The starting design is a 69-residue minibinder with three helices, all of which lie against a largely helical, hydrophobic face of the fatty acid metabolism regulator protein from Acidobacteriota.

Target: MLVKINLPLPETLDPSLTPRQAEILDRAIEVVAAEGLGSFTLKQVAERVGFTEAAIYRHFPDKRALVLALVDRLGRLLLEPAAAHAADASRPPRERLEAVVRHHVSLLTGTGGLPILLFAEGLVAGDEAIMARLRETLRSYLALLAGLLAEIDPGPAPPAIQRAILLLGLPAALGLQQRALPELTLRREEIETLIAQFLRALTTPSLTETAP

Starting design: DDDDDDDDDFLFFFFFLNSDDFDEFRRDQDRLWKDLFKRISGSDPLTRLILKLAKDFQDFLFDAFKKRR

Predicted complex (target, then binder):
Amino acid sequence: MLVKINLPLPETLDPSLTPRQAEILDRAIEVVAAEGLGSFTLKQVAERVGFTEAAIYRHFPDKRALVLALVDRLGRLLLEPAAAHAADASRPPRERLEAVVRHHVSLLTGTGGLPILLFAEGLVAGDEAIMARLRETLRSYLALLAGLLAEIDPGPAPPAIQRAILLLGLPAALGLQQRALPELTLRREEIETLIAQFLRALTTPSLTETAP
Amino acid sequence: DDDDDDDDDFLFFFFFLNSDDFDEFRRDQDRLWKDLFKRISGSDPLTRLILKLAKDFQDFLFDAFKKRR
């Protein structure tokens, strides 16, 4: 049950990674998702990429260095396309928000929910290096979501930040479902319908209020 | 800059709430979940399962944040 990563390159290159390092990390995501954070080996990563173990060590001196780089990579894979969608002035804010959420869902399902595992590990084990990276990513992402929600509906209770935090639940749930219940298959259209329903419920609070 | 001030308040509010403010925030989240479930109720069982997983994951995170304080 290995998940293949086939994400399009962002319009801007990741300035912290060479193309080789990015390839190693993208294949490592597949290995770590399948084996778990405690069980994966750099040898397995080397085999997946087609390199010697020594070649991997040249880029990542140990498992911890690789894991921290994975956290950074996943954060950038979330934030950079989300920022591009949010900045797309050719679309209304509701369509921009939908594109952001669709990207987030695609990332979680495409990586076998690995960001969820990393978040849980950092939180439960108290790994401050992981948590600091995740908090920074989360801060930026929540600000982006809250900004779009406020553009769509600036005035209602609840506040945009509360809705942004609730919105994180859908991509997480889809990633967890895929890991915990892989026999349940969601078609792309079903996922898109669920996203649309979820966002409608979050951005149209007056529908039930205005029933005359 | 106003944006810098908003970012600092946002981060402070989210990660450094006192116990009473965090409990109030969490109760507001629970109300939002109830409203969300109501608005998309009648959906198929898979949709309800996914929303339950989302709620449970959020509860897990909130429990962990509360313990760290």
């Amino acid at each position: 049950m290995l998940v293949k990563i086939n994400l399009p390159l962002p319009e801007t290159l990741d300035p912290s990674l060479t193309p080789r390092q990015a390839e190693i990390l993208d294949r490592a995501i597949e290995v770590v998702a399948a084996e778990g954070l405690g069980s994966f080996t750099l040898k397995q990563v080397a085999e997946r990429v087609g390199f010697t173990e020594a070649a991997i060590y040249r880029h990542f001196p140990d498992k911890r260095a690789l894991v921290l780089a994975l956290v950074d990579r996943l954060g950038r894979l979330l934030l950079e396309p989300a920022a591009a969608h949010a900045a797309d002035a050719s679309r209304p804010p509701r369509e921009r928000l939908e594109a952001v959420v669709r990207h987030h869902v695609s990332l979680l399902t495409g990586t076998g929910g690995l960001p969820i595992l990393l978040f849980a590990e950092g939180l439960v084990a108290g790994d401050e290096a992981i948590m600091a990276r995740l908090r920074e990513t989360l801060r930026s992402y929540l600000a982006l979501l809250a900004g779009l929600l406020a553009e769509i509906d600036p005035g209602p209770a609840p506040p945009a930040i509360q809705r942004a935090i609730l919105l994180l639940g859908l991509p997480a749930a889809l990633g967890l479902q895929q890991r915990a219940l892989p026999e349940l298959t969601l078609r792309r259209e079903e996922i898109e319908t669920l996203i649309a329903q979820f966002l409608r419920a979050l951005t149209t609070p007056s529908l039930t209020e205005t029933a005359p | 800059d106003d944006d810098d001030d908003d970012d600092d308040d946002f981060l402070f509010f989210f990660f450094f709430l006192n116990s009473d403010d965090f409990d109030e925030f969490r109760r507001d989240q629970d109300r939002l979940w109830k409203d969300l479930f109501k608005r998309i109720s009648g959906s198929d069982p898979l949709t309800r399962l996914i929303l339950k997983l989302a709620k449970d994951f959020q509860d897990f995170l909130f429990d962990a944040f509360k313990k760290r304080r």

Binder helix 1 reaches the target's Arg135, Arg139 and Ile161. Helix 2 runs from target Gln162, which hydrogen-bonds with binder Gln29, to target Phe198. Helix 3 lays nonpolar side chains across the target from Leu194 to Leu123.

Every structure and outcome here is computed, and none is measured. Each trial edits the template, meaning the best design so far.

Trial 1 changes phenylalanine 60 to tyrosine and arginine 68 to lysine, and is predicted to be neutral, leaving the template unchanged. Either ring at position 60 only grazes the target. In the binder's tail, lysine trades a salt bridge with target Glu128 for a hydrogen bond to the backbone of target Leu123. Losing the nearby repulsion from target Arg135 may help balance the exchange.

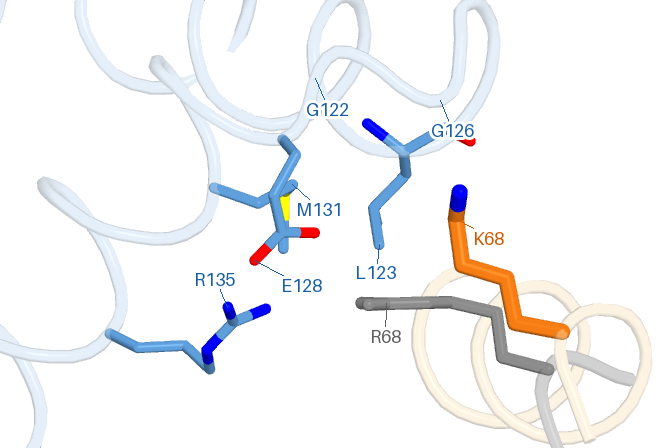
Arginine 68 to lysine near target Leu123, Glu128 and Arg135, with the old side chain gray, the new one orange and target residues blue. Here and below, any dashes link polar atoms that lie close in one sampled model; some don't hold up in repeat predictions, and the text doesn't count them.

Trial 2, leucine 11 to valine, is predicted to be harmless but is not kept. This helix 1 leucine rests against target Arg139, which the shorter valine hardly reaches, so the contact probably contributes little.

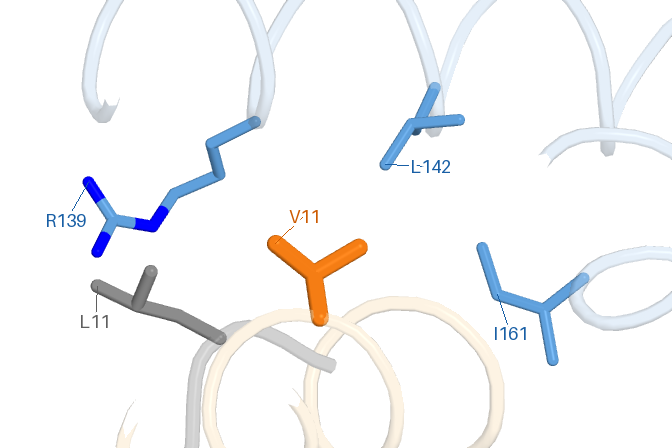
Leucine 11 to valine, with target Arg139, Leu142 and Ile161.

In trial 3, leucine 36 to tyrosine is predicted to be harmful. From helix 2, the leucine fits against target Phe198 and Ala201, whereas the variant cannot be placed reliably. A larger ring with a polar tip may not suit this nonpolar site.

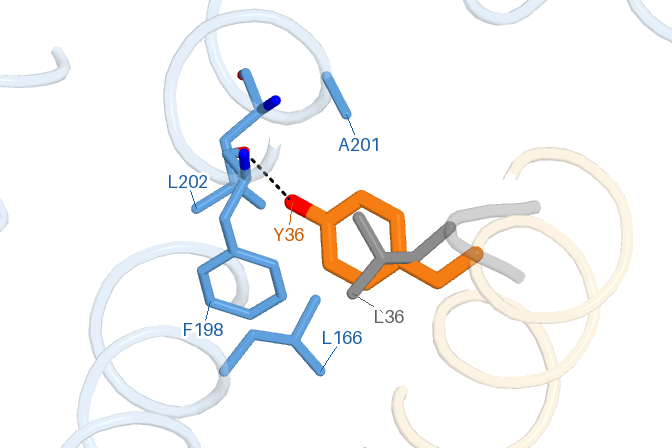
Leucine 36 to tyrosine, with target Leu166, Phe198, Ala201 and Leu202.

Trial 4 combines phenylalanine 10 to isoleucine with isoleucine 40 to glutamine, and predicted binding is weaker. In the template, Phe10 meets target Ile161 and Ile40 brushes target Ala201. The variant's placement is uncertain, and either the smaller side chain or the more polar one could be responsible.

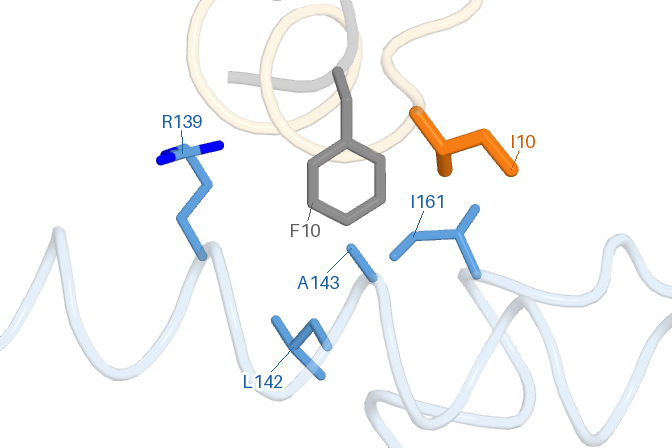
Phenylalanine 10 to isoleucine, with target Arg139, Leu142 and Ile161.

Trial 5, phenylalanine 14 to glutamate with leucine 51 to alanine, is superior by the score and becomes the template. Phe14 gives up target Leu138, Leu142 and Ile165, and Leu51 gives up target Phe198. Neither replacement holds a lasting contact, but binder Trp33 now reaches Phe198 and binder Leu46 reaches target Leu194. Removing bulk may let the helices settle better, though neither edit can be credited alone.

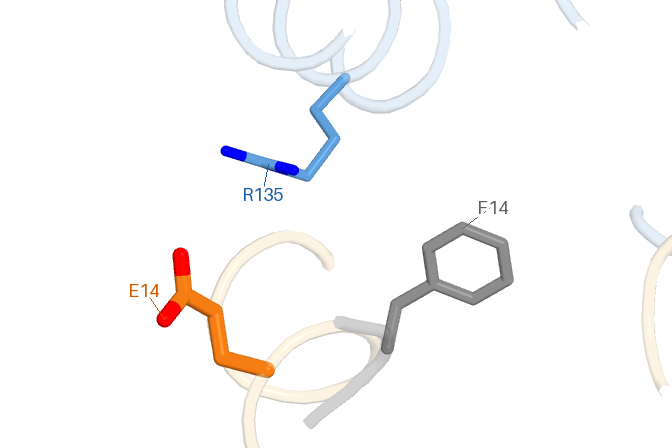
Phenylalanine 14 to glutamate near target Arg135, with the old binder overlaid on the new pose.

Trial 6 changes aspartate 28 to glycine, leucine 32 to serine and glutamine 58 to histidine, and is predicted to be severely damaging. Leu32 covers target Pro158, Gln162 and Leu166 in the template, while the other two make glancing contacts. No dependable pose emerges. Serine removes nonpolar surface and glycine tends to loosen helices, but these effects cannot be separated from the histidine's.

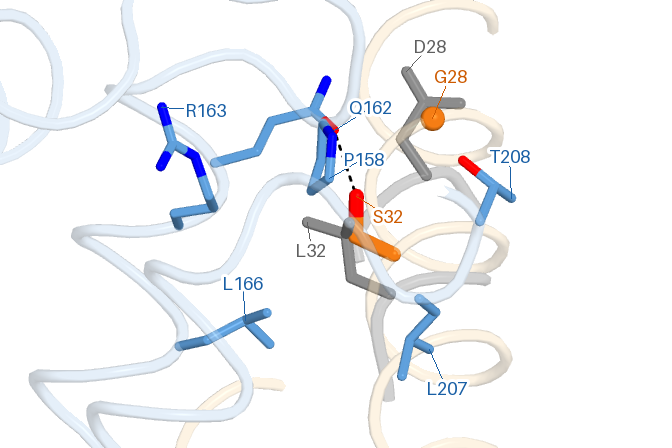
Leucine 32 to serine and aspartate 28 to glycine, with target Pro158, Gln162 and Leu166.

Trial 7 makes three edits: leucine 11 to valine, phenylalanine 25 to tyrosine and aspartate 44 to serine. The set is predicted to be beneficial and is carried forward. Position 11 is now off the interface with either residue. Tyr25 keeps target Gln162 but releases Ile165, and Ser44, in a loop, loses a faint contact with target Gln197. Binder Ser43 gains a hydrogen bond to Gln197, and binder Ile40 and Phe57 gain target Phe198 and Leu168, respectively. These gains may outweigh the loss of other contacts, including those added in trial 5.

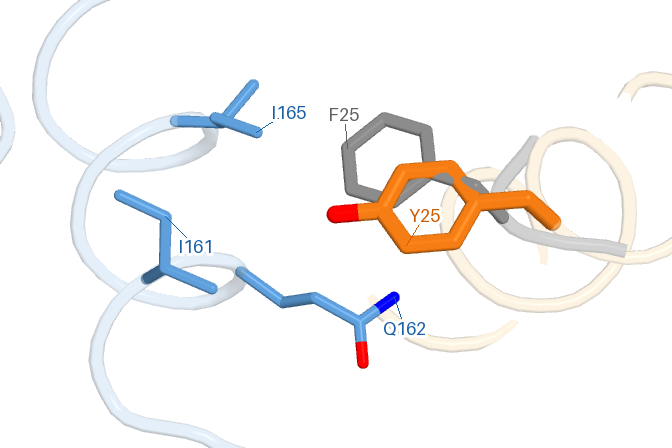
Phenylalanine 25 to tyrosine, with target Ile161, Gln162 and Ile165.

In trial 8, phenylalanine 60 to leucine is predicted to be advantageous and joins the template. The ring lies against target Ala120 and Leu123, whereas leucine meets target Phe119. Along helix 3, Leu49 gains target Leu181, Leu61 gains Ile165 and Ala64 gains Phe119, although Ile50 loses Leu174. The smaller, still hydrophobic side chain seems to let this helix seat better.

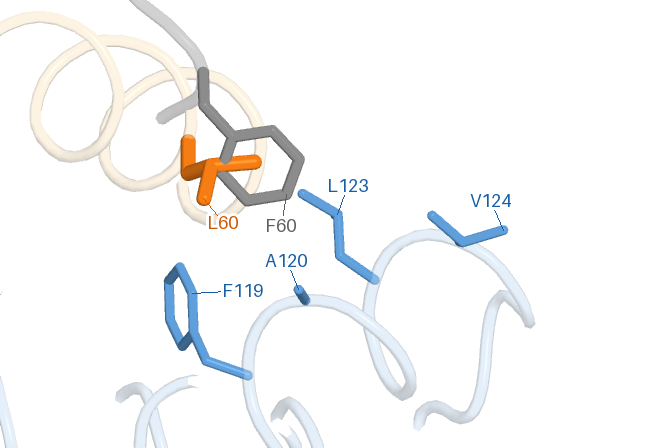
Phenylalanine 60 to leucine, with target Phe119, Ala120, Leu123 and Val124.

Trial 9, leucine 32 to methionine with aspartate 35 to tryptophan, is inferior by the score. Methionine extends its reach to target Arg163 and Leu166, and tryptophan touches both, along with Pro158 and Leu202. However, the binder moves, and Gln29 loses its hydrogen bonds to target Gln162. The added bulk may cost more in polar pairing than it earns in contact.

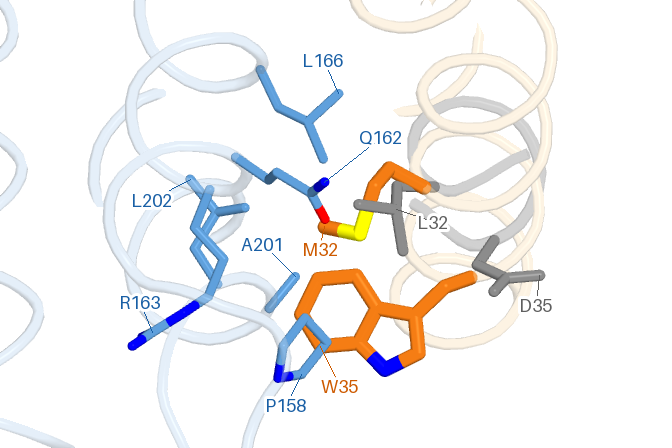
Leucine 32 to methionine and aspartate 35 to tryptophan, with target Pro158, Gln162, Arg163 and Leu166.

With glutamine 58 to tyrosine in trial 10, predicted binding is much weaker. The glutamine sits in helix 3 against target Ile165, and the variant finds no reliable position. A rigid ring probably does not fit where the slender, flexible side chain does.

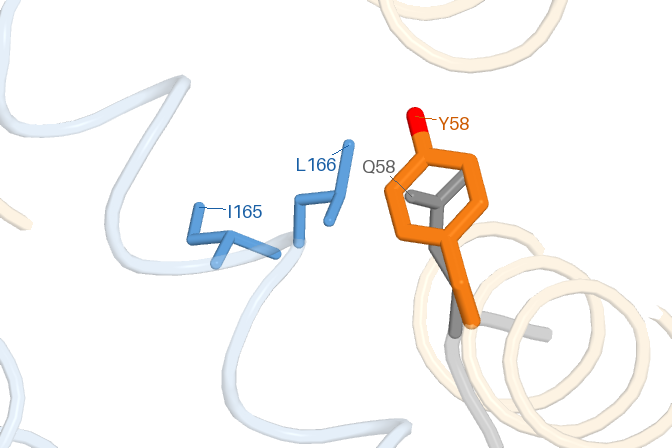
Glutamine 58 to tyrosine, with target Ile165 and Leu166.

Trial 11 pairs aspartate 5 to alanine with glutamine 58 to tyrosine, and is predicted to be very harmful. Asp5 has no persistent contact to lose. The pose is again uncertain, as it is with the tyrosine alone.

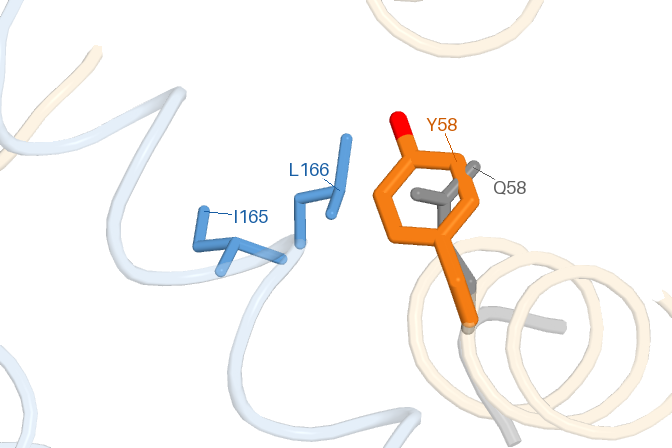
Glutamine 58 to tyrosine in trial 11, beside target Ile165 and Leu166.

Trial 12 changes aspartate 4 to glycine, aspartate 7 to valine and leucine 32 to methionine, and is predicted to be strongly deleterious. Only Leu32 engages the target in the template, at Pro158 and Gln162, and the variant cannot be placed with confidence. Methionine still allows a pose in trial 9, so these contacts do not fully explain the result.

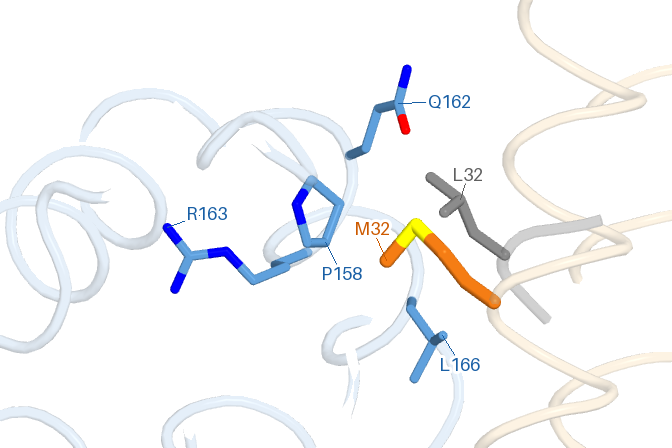
Leucine 32 to methionine, with target Pro158, Gln162, Arg163 and Leu166.

Trial 13, aspartate 1 to serine with glutamine 58 to tyrosine, is far inferior by the score. Asp1 is a terminal residue outside the interface, so the doubtful pose most likely reflects the tyrosine beside target Ile165.

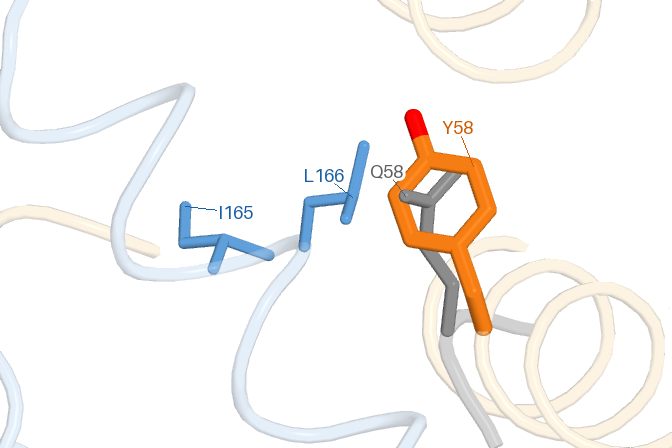
Glutamine 58 to tyrosine in trial 13, beside target Ile165 and Leu166.

In trial 14, phenylalanine 15 to valine with glutamine 29 to methionine is predicted to be highly damaging. Position 15 stays off the interface. Methionine keeps nonpolar contact with target Gln162 and Ile165 and adds Leu166, but cannot reproduce glutamine's hydrogen bonds. The binder slides, and its Ser43 also parts from target Gln197. The lost polar anchor is the likelier cause.

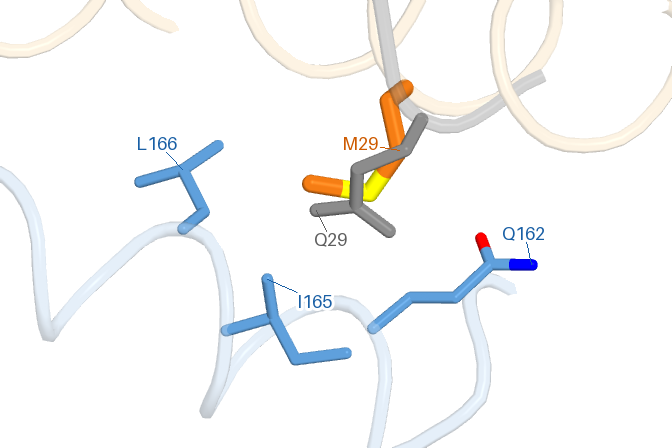
Glutamine 29 to methionine, with target Gln162, Ile165 and Leu166.

Trial 15 combines aspartate 6 to arginine, leucine 32 to methionine and glutamine 58 to tyrosine, and predicted binding is far weaker. Asp6 lies outside the interface, and the variant has no trustworthy pose. The tyrosine alone could account for this, so little is learned about the other edits.

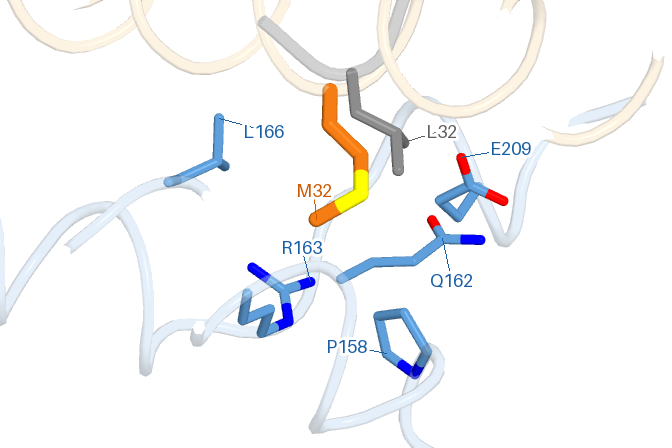
Leucine 32 to methionine, with target Pro158, Gln162, Leu166 and Glu209.

Trial 16, leucine 49 to glutamate with aspartate 63 to glutamate, is predicted to be very deleterious. Position 49 loses target Leu181, and position 63 loses a faint contact with target Leu123. The binder is displaced, and Gln29 loses a hydrogen bond to target Gln162. A charge facing the nonpolar Leu181 is a plausible cause.

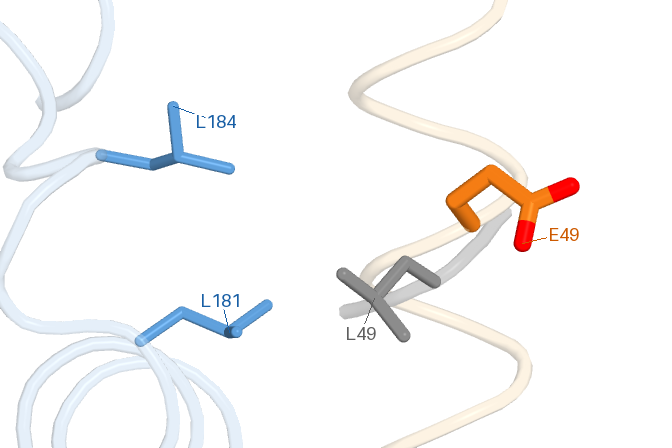
Leucine 49 to glutamate, with target Leu181 and Leu184.

Trial 17 changes phenylalanine 12 to leucine, tyrosine 25 to lysine and leucine 49 to phenylalanine. The set is predicted to be tolerated, without gain, and the template stands. Leu12 picks up target Arg139, while Lys25 only skims target Gln162. Phe49 preserves the contact with target Leu181, suggesting that hydrophobicity matters more there than exact shape.

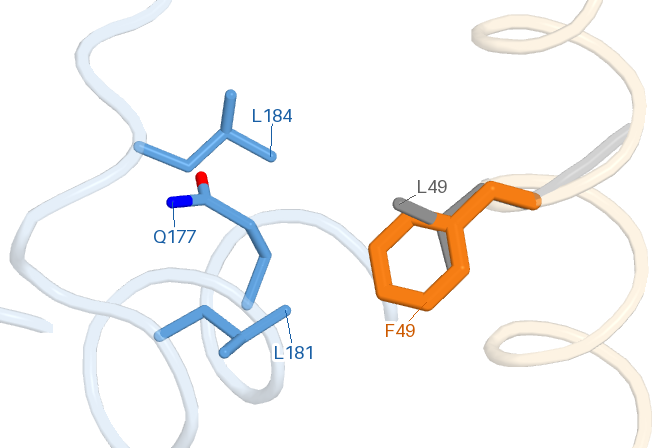
Leucine 49 to phenylalanine, with target Gln177, Leu181 and Leu184.

The best design is the template from trial 8. It carries Val11, Glu14, Tyr25, Ser44, Ala51 and Leu60, is far superior to the start by the score, and has a confidently predicted interface.

Final design: DDDDDDDDDFVFFEFFLNSDDFDEYRRDQDRLWKDLFKRISGSSPLTRLIAKLAKDFQDLLFDAFKKRR

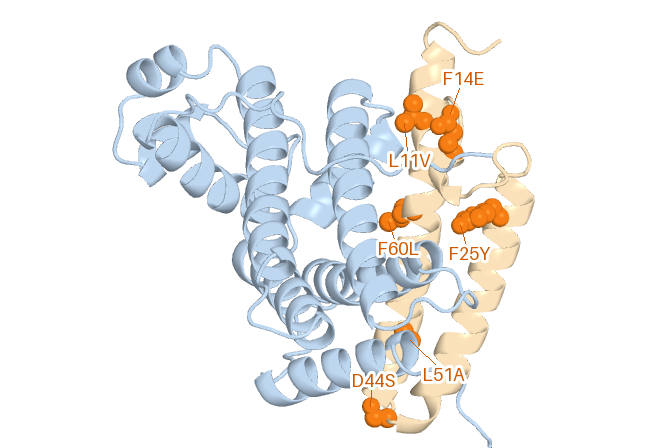
The final complex, with the target pale blue, the binder pale orange and side chains that differ from the start as orange spheres.

For this target, the predictions favor an interface carried by helices 2 and 3, with helix 1 making no lasting contact. Nonpolar binder residues supply most of it: Leu32 at target Pro158, Trp33, Leu36 and Ile40 around Leu166 and Phe198, Leu46 and Ile50 near Leu186 and Leu194, and Phe57 and Leu60 at Phe119. Position 60 does better with leucine than phenylalanine, while position 49 appears to accept either.

Polar anchors appear to hold this surface in register. Binder Gln29 and Asp28 hydrogen-bond to target Gln162, Ser43 and Thr47 to Gln197, and Arg39 to the backbone of Ala201. Glutamine is worth keeping at 58, against target Ile165.

The predictions argue most directly against tyrosine at binder position 36 or 58. On the less certain evidence of combined edits, they also disfavor a negative charge at 49, replacing Leu32 with serine or methionine, and trading the hydrogen bonds of Gln29 for more nonpolar contact.